Interviewer: This site on a lysozyme inhibitor from Pseudomonadota mixes greasy strand residues with long, positively charged side chains and polar loops. How does a small helical binder meet all three?

The target sequence is MRKTLIRAAAIGASALIAVSFAHAEKKPSKKKAAAAAAAPAPASPEQLEAAERVHIGESQCEYKQSVDLAHNATYPGYVDLTYGKRKYLMKPVLSGTGAMRLEDVRGETLYLQIANKSMLMNVKSGQRMVDDCVHAKQREVADALKAAATNN

The starting minibinder is QPTPEEVADFIIDRMAAPGVSDRTVRELFREFQRLGRNAANFFANPAAFERFLRRVRELGREVARERAAQ

In silico complex, binder last:
């Protein structure tokens, strides 16, 4: 317990990445079935603010796939991600440059939401699970980038 | 010297860039994970952070080569 708090506290202010990956590594991880019982850490004010900026709702992805995001009704500051039959509880982390990262509390997936598209990553393999996901709020930027690409 | 947040954003932007191969995305993601695990060590050990930055810059150049080949 002390180790988890120290890592979260030490990292939360200075290195957003370290917090997410550090806790994913060790979930101390005696493990297994116990993981289903654990509630996620209460959201910090920064996490609550990040959650408000997530593009909630459906994104249309490559190959007619989709990803759906919804605020979690039980855990404020967390977001439910649905991809096909897969469901993940996500912790939002907003970068200083505006990229939104949704980090799976179990450390299995990462969803990157940038201005014009999103992608879902498998954390262990590093492979893209689905790419080119576009939310309605991202479509205007995506269209503008397409228009700019035709101008020299 | 870039901040860890700036390095994280550099990596993420290149992972999301069009035309980057699955292999290069995987390598970028590995460095993203390494940054997360080692943030405190990088503050305490600038030489280790410099070696890490050289690796990240190599991957940035690989992204540029892959995109130029589009």
């Amino acid at each position: 317990m002390r180790k988890t708090l120290i890592r979260a506290a030490a990292i939360g202010a200075s290195a957003l990445i370290a917090v997410s990956f550090a806790h994913a590594e060790k979930k101390p991880s005696k493990k297994k079935a116990a993981a289903a019982a654990a509630a996620p850490a209460p959201a910090s004010p920064e996490q609550l603010e990040a959650a408000e900026r997530v593009h909630i709702g459906e994104s249309q992805c490559e190959y007619k796939q989709s990803v759906d995001l919804a605020h979690n009704a039980t855990y404020p500051g967390y977001v439910d991600l649905t991809y096909g039959k897969r469901k993940y509880l996500m912790k939002p982390v907003l970068s200083g440059t505006g990229a939104m990262r949704l980090e799976d509390v179990r450390g299995e997936t990462l969803y990157l939401q940038i201005a014009n598209k999103s992608m879902l990553m498998n954390v262990k393999s590093g492979q893209r699970m689905v790419d080119d996901c576009v939310h309605a709020k991202q479509r205007e930027v995506a269209d503008a980038l397409k228009a700019a690409a035709t101008n020299n | 010297q870039p901040t860890p947040e700036e390095v994280a954003d550099f990596i993420i932007d290149r992972m999301a860039a069009p035309g980057v191969s699955d292999r290069t995305v995987r390598e970028l993601f590995r460095e993203f994970q390494r940054l997360g695990r080692n943030a405190a060590n990088f503050f305490a050990n600038p030489a280790a952070f410099e070696r890490f930055l050289r690796r990240v810059r190599e991957l940035g150049r690989e992204v540029a080569r892959e995109r130029a080949a589009q």

Designer: Its first two helices lay hydrophobic side chains against the target's L110, L112 and M121, with polar groups around them. All structures and binding effects here are computed by a prediction model, not measured in a laboratory.

Interviewer: With that minibinder as the reference, what does S21->Q/A39->Y do?

Designer: It is strongly disfavored by the calculation. In the reference, the binder's loop residue S21 only grazes target R128, and A39 in helix 2 has no lasting contact. The variant cannot be placed reliably, and those sparse contacts don't explain why.

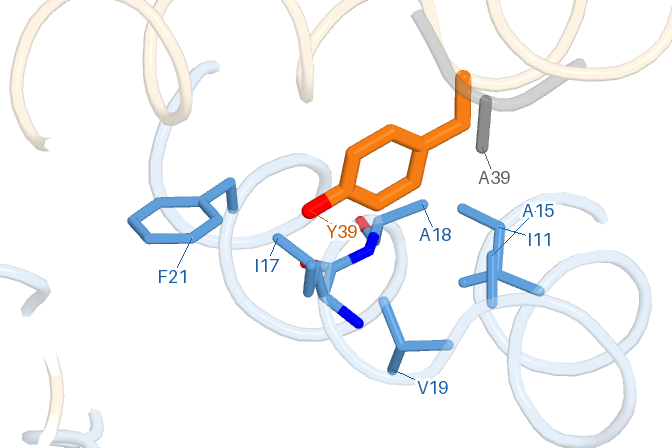
A39->Y overlaid on the earlier pose near target I17, A18 and V19, with the old side chain gray, the new orange and target residues blue. The close-ups each come from a single predicted structure, whose polar contacts are dashed; only those that persist from model to model count as bonds in the text.

Interviewer: And A16->V/V25->A?

Designer: Predicted affinity decreases. Binder A16, in helix 1, hydrogen-bonds through its backbone to target K117, while V25 in helix 2 rests against target M121 and R128. The new pose is uncertain. Valine may crowd the first spot, or alanine underfill the second.

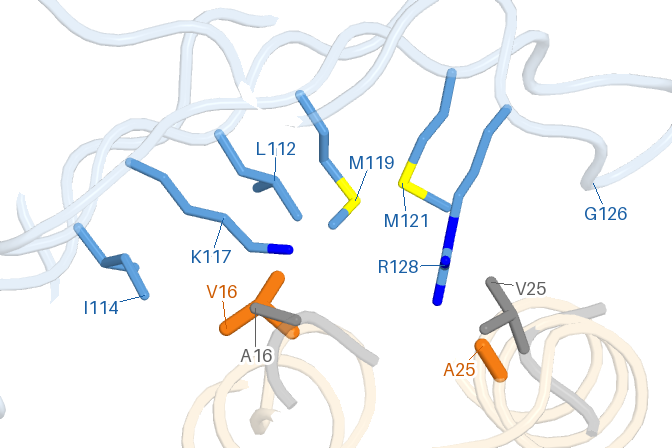
A16->V/V25->A with target K117, M121 and R128.

Interviewer: What about R67->E?

Designer: It comes out far ahead in the prediction and becomes the reference. Neither side chain, out on helix 3, holds a target contact. Elsewhere, binder E5 gains packing on target G96, and M15 on target M119. A more negative binder may suit this basic target, but no direct contact explains the gain.

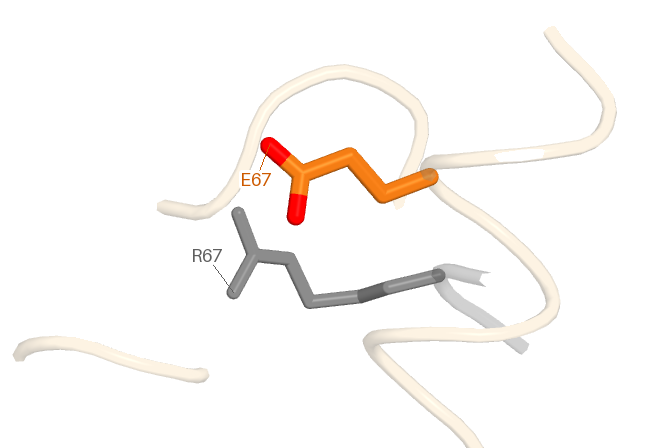
R67->E, with no target residue near enough to draw.

Interviewer: How does V20->N fare?

Designer: The modelled interaction gets much weaker. The binder's loop residue V20 makes a backbone hydrogen bond to target R128. Asparagine has the same backbone atoms, yet no dependable pose emerges, so perhaps the side chain helps shape the loop.

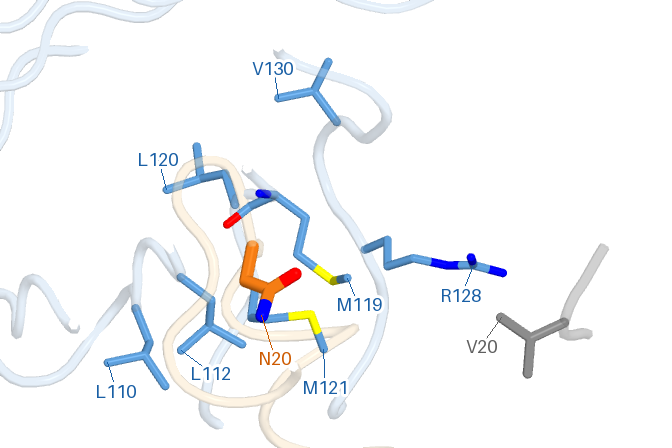
V20->N overlaid on the earlier pose, near target M119, M121 and R128.

Interviewer: What happens with I12->W/F29->W?

Designer: That is computed to be highly unfavorable. Binder I12, in helix 1, lies against target R101 and L112, and F29, in helix 2, against L110, M121, V123 and G126. The model cannot settle on a placement with two tryptophans, plausibly because one or both are too bulky.

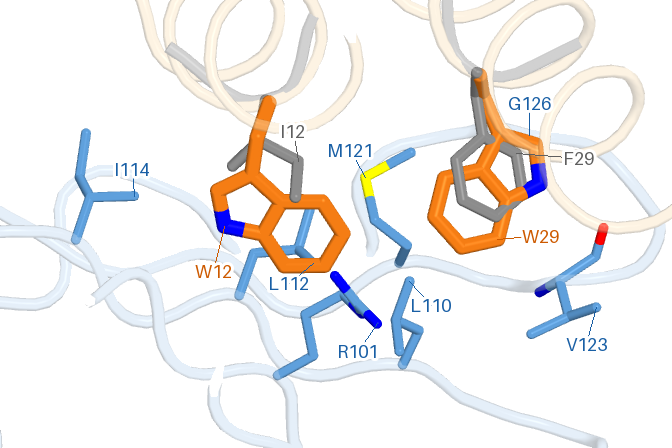
I12->W/F29->W overlaid on the earlier pose, with target R101, L110, L112 and M121.

Interviewer: And V20->I/D22->L?

Designer: Predicted affinity drops sharply. Both original residues engage target R128, V20 by its backbone and D22, in helix 2, by a salt bridge. The variant's pose is unresolved. Leucine cannot pair with that charge, a likely cost, though isoleucine may contribute.

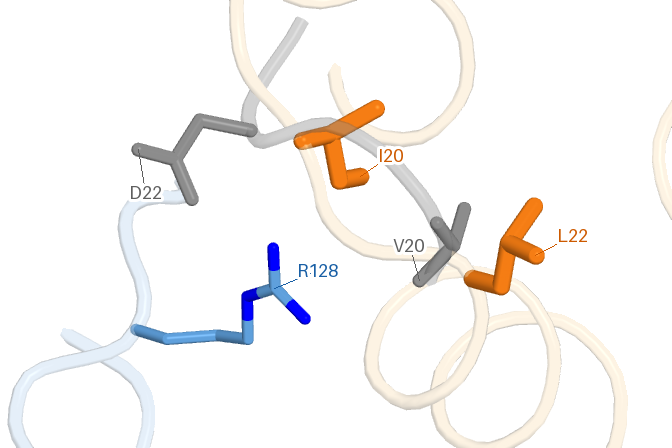
V20->I/D22->L overlaid on the earlier pose beside target R128.

Interviewer: What does I12->L/A16->G give?

Designer: It comes out far behind in the prediction. Leucine keeps the contact with target L112 but loses R101. Glycine merely brushes target I114, K117 and M119, without alanine's hydrogen bond and packing at K117. Binder E5 also leaves target S95. Altered shape and glycine's flexibility could both loosen helix 1.

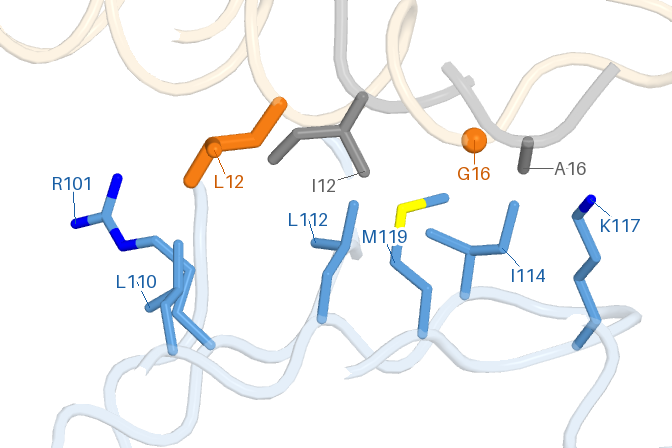
I12->L/A16->G with target R101, L112, I114 and K117.

Interviewer: How about D22->S/R26->M?

Designer: The calculation strongly disfavors it. Serine gives up the charge that pairs with target R128, and methionine replaces a helix 2 arginine lying against target G126. No trustworthy pose results. I suspect the salt bridge, but the substitutions aren't separated.

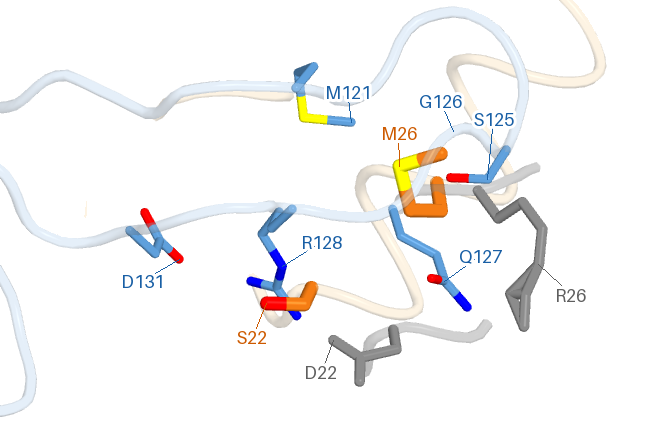
D22->S/R26->M overlaid on the earlier pose, with target G126, Q127 and R128.

Interviewer: And D9->N/Q33->R?

Designer: The modelled interaction becomes far weaker. Binder D9, in helix 1, hydrogen-bonds to target S95 and T97, and Q33, in helix 2, to the backbone of target V123. The variant's placement is doubtful. Either substitution could disturb those bonds, and both make the binder more positive against a basic surface.

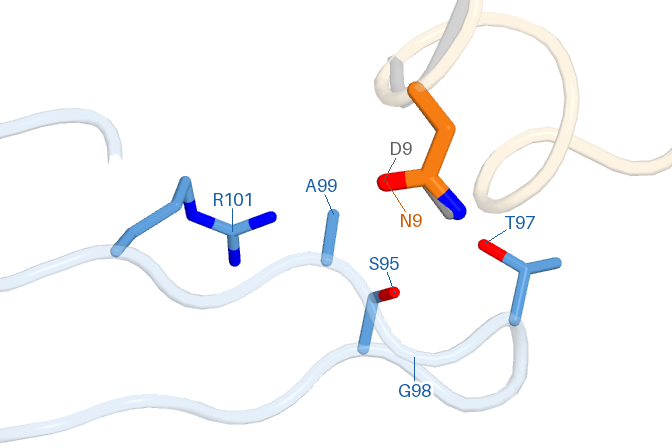
D9->N overlaid on the earlier pose, near target S95, T97 and R101.

Interviewer: What does Q33->A do alone?

Designer: Predicted affinity decreases greatly. Alanine has no side-chain amide to bond with the backbone of target V123, and the model finds no convincing pose. That suggests glutamine's bond helps anchor helix 2.

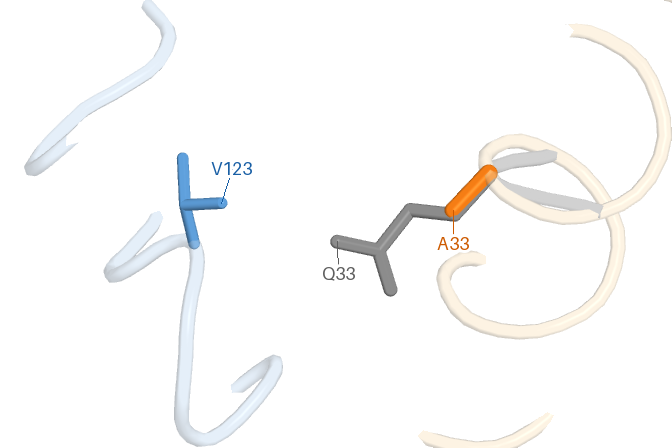
Q33->A overlaid on the earlier pose beside target V123.

Interviewer: What about I12->R/V25->D?

Designer: It is computed to be very unfavorable. Charges replace two hydrophobic binder residues, one facing target R101 and L112, the other M121 and R128. The pose is left uncertain. Burying charge is probably costly, and the new arginine may also repel R101.

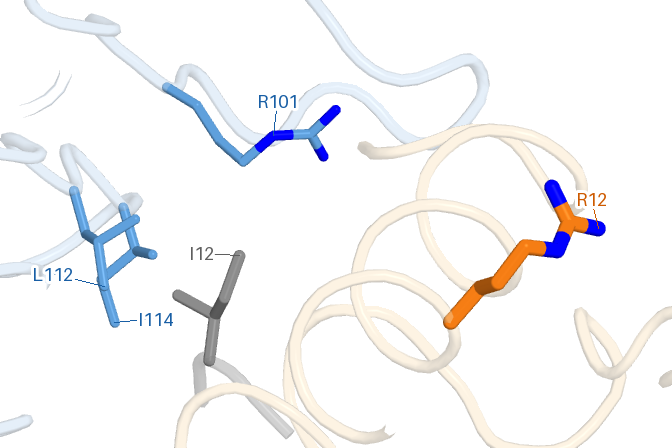
I12->R overlaid on the earlier pose, with target R101, L112 and I114.

Interviewer: And E5->Q?

Designer: It falls well behind in the prediction. Binder E5, early in helix 1, lies against target S95 and G96 and hydrogen-bonds to the G96 backbone. Glutamine only skims target T97. The binder shifts, losing D9's bonds to S95 and T97 and A16's to K117. Since the two side chains are similar in size, the charge appears to matter.

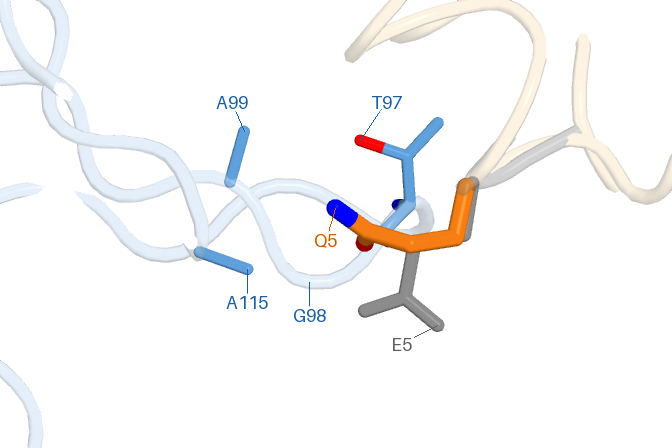
E5->Q with the old binder overlaid on the new pose, near target T97, G98 and A99.

Interviewer: How does A16->Q/V25->R do?

Designer: The calculation disfavors it heavily. Long polar side chains replace compact ones at target K117 and at M121 and R128, and no reliable arrangement appears. Crowding is plausible, as is repulsion between the new arginine and R128.

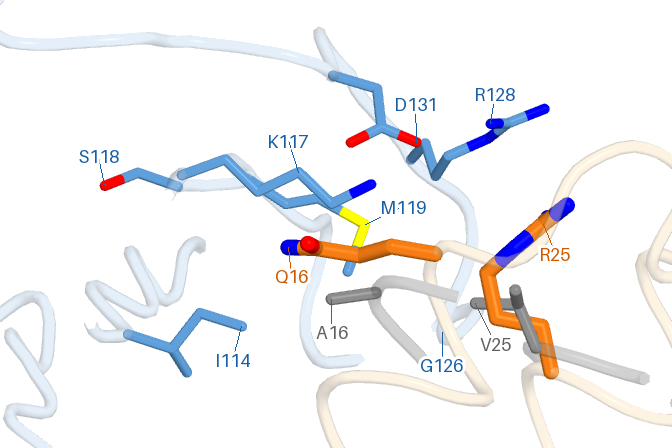
A16->Q/V25->R with target K117, M119 and R128.

Interviewer: What about D9->N/A16->S?

Designer: Predicted affinity falls steeply. Serine hydrogen-bonds to target K117 and D131, but asparagine loses the bonds to S95 and T97 and only brushes target I114. Binder E5 also comes off S95, and I12 and F32 off target R101. The new bonding apparently cannot offset those losses.

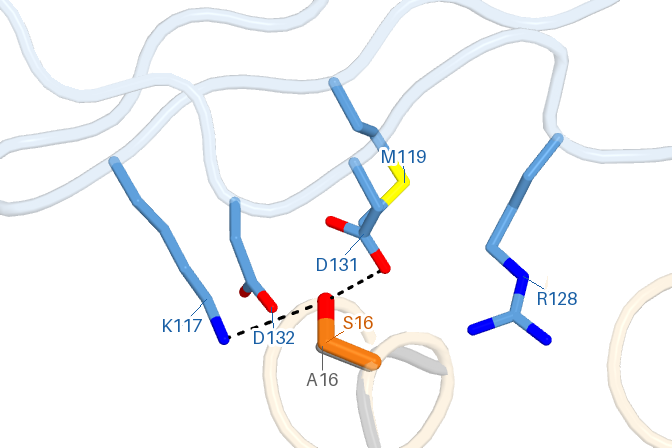
A16->S with the old binder overlaid on the new pose, near target K117 and D131.

Interviewer: And E5->D/A8->S?

Designer: This is favored by the calculation and becomes the reference, keeping R67->E. Aspartate retains the charge and the bond to target G96's backbone, though not glutamate's packing on S95 and G96. In helix 1, A8 has no persistent contact, while serine lightly touches target R101. A shorter acid may fit this loop well, but neither substitution can be credited alone.

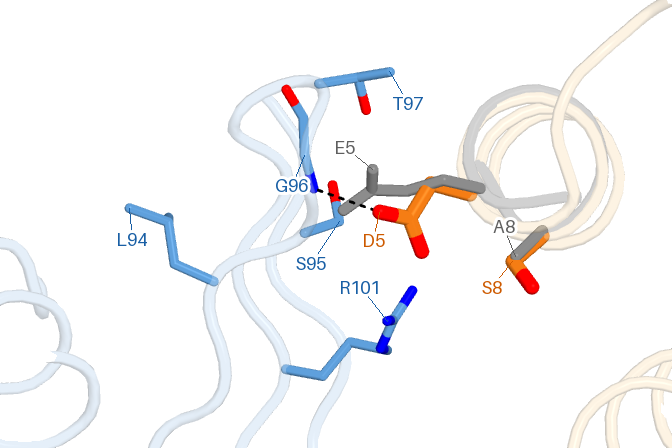
E5->D/A8->S with target S95, G96, T97 and R101.

Interviewer: What does D13->E/A48->L do?

Designer: Predicted affinity is essentially unchanged, so the reference stays. Binder positions 13, in helix 1, and 48, in helix 3, lack stable target contacts before and after. That may explain the tolerance, although the pose does move.

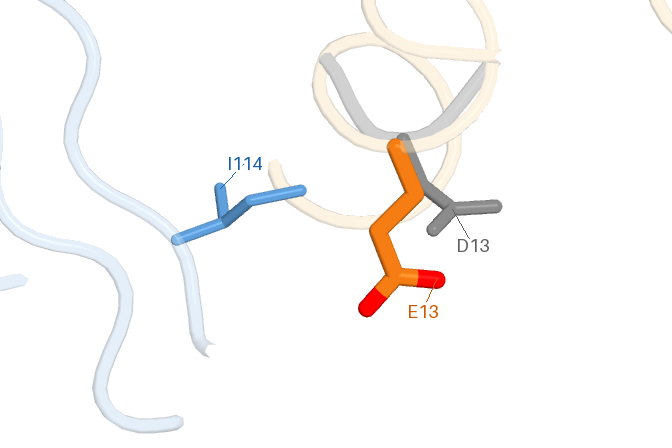
D13->E near target I114.

Interviewer: And D13->A/D22->T?

Designer: The modelled interaction gets much weaker. D13 has no regular partner, but threonine cannot reproduce D22's salt bridge to target R128, and the placement becomes unreliable. Losing that bridge is a likely cause, though removing a second negative charge may matter too.

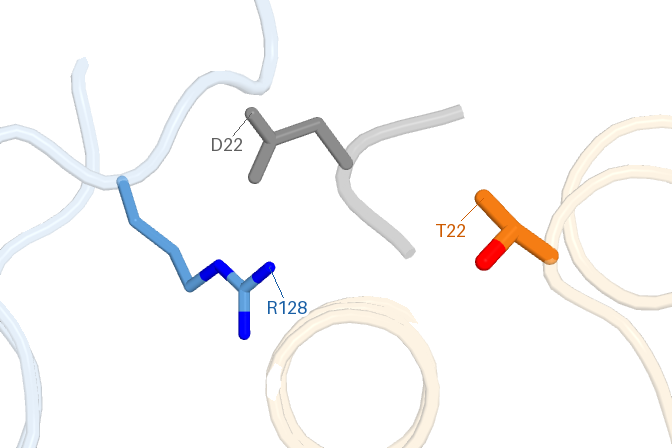
D22->T overlaid on the earlier pose beside target R128.

Interviewer: Which design is best overall?

Designer: The one carrying E5->D/A8->S/R67->E. It comes out far ahead of the start in the prediction, with a confidently modelled interface in which binder D9 also forms a salt bridge with target R101.

Its sequence is QPTPDEVSDFIIDRMAAPGVSDRTVRELFREFQRLGRNAANFFANPAAFERFLRRVRELGREVAREEAAQ

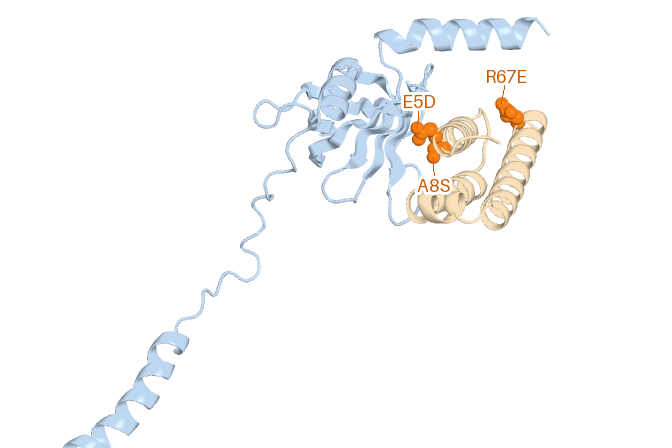
The final complex, with the target pale blue, the binder pale orange and side chains that differ from the start as orange spheres.

Interviewer: So what does this target want from a binder?

Designer: The predictions favor a hydrophobic center, with binder I12, M15, V25, F29 and F32 covering target L110, L112, M119, M121 and neighboring arginines. Around it, they favor acids at binder positions 5 and 9 for the target's S95 to T97 stretch and R101, and at 22 for R128. They also favor alanine at 16, valine at 20, glutamine at 33 for the V123 backbone, and glutamate at the distant position 67.

They disfavor neutralizing the interface acids, adding bulk or charge to the center, and removing the amide at 33. Much of that rests on paired substitutions, so the single-position evidence is clearest at 5, 20, 33 and 67.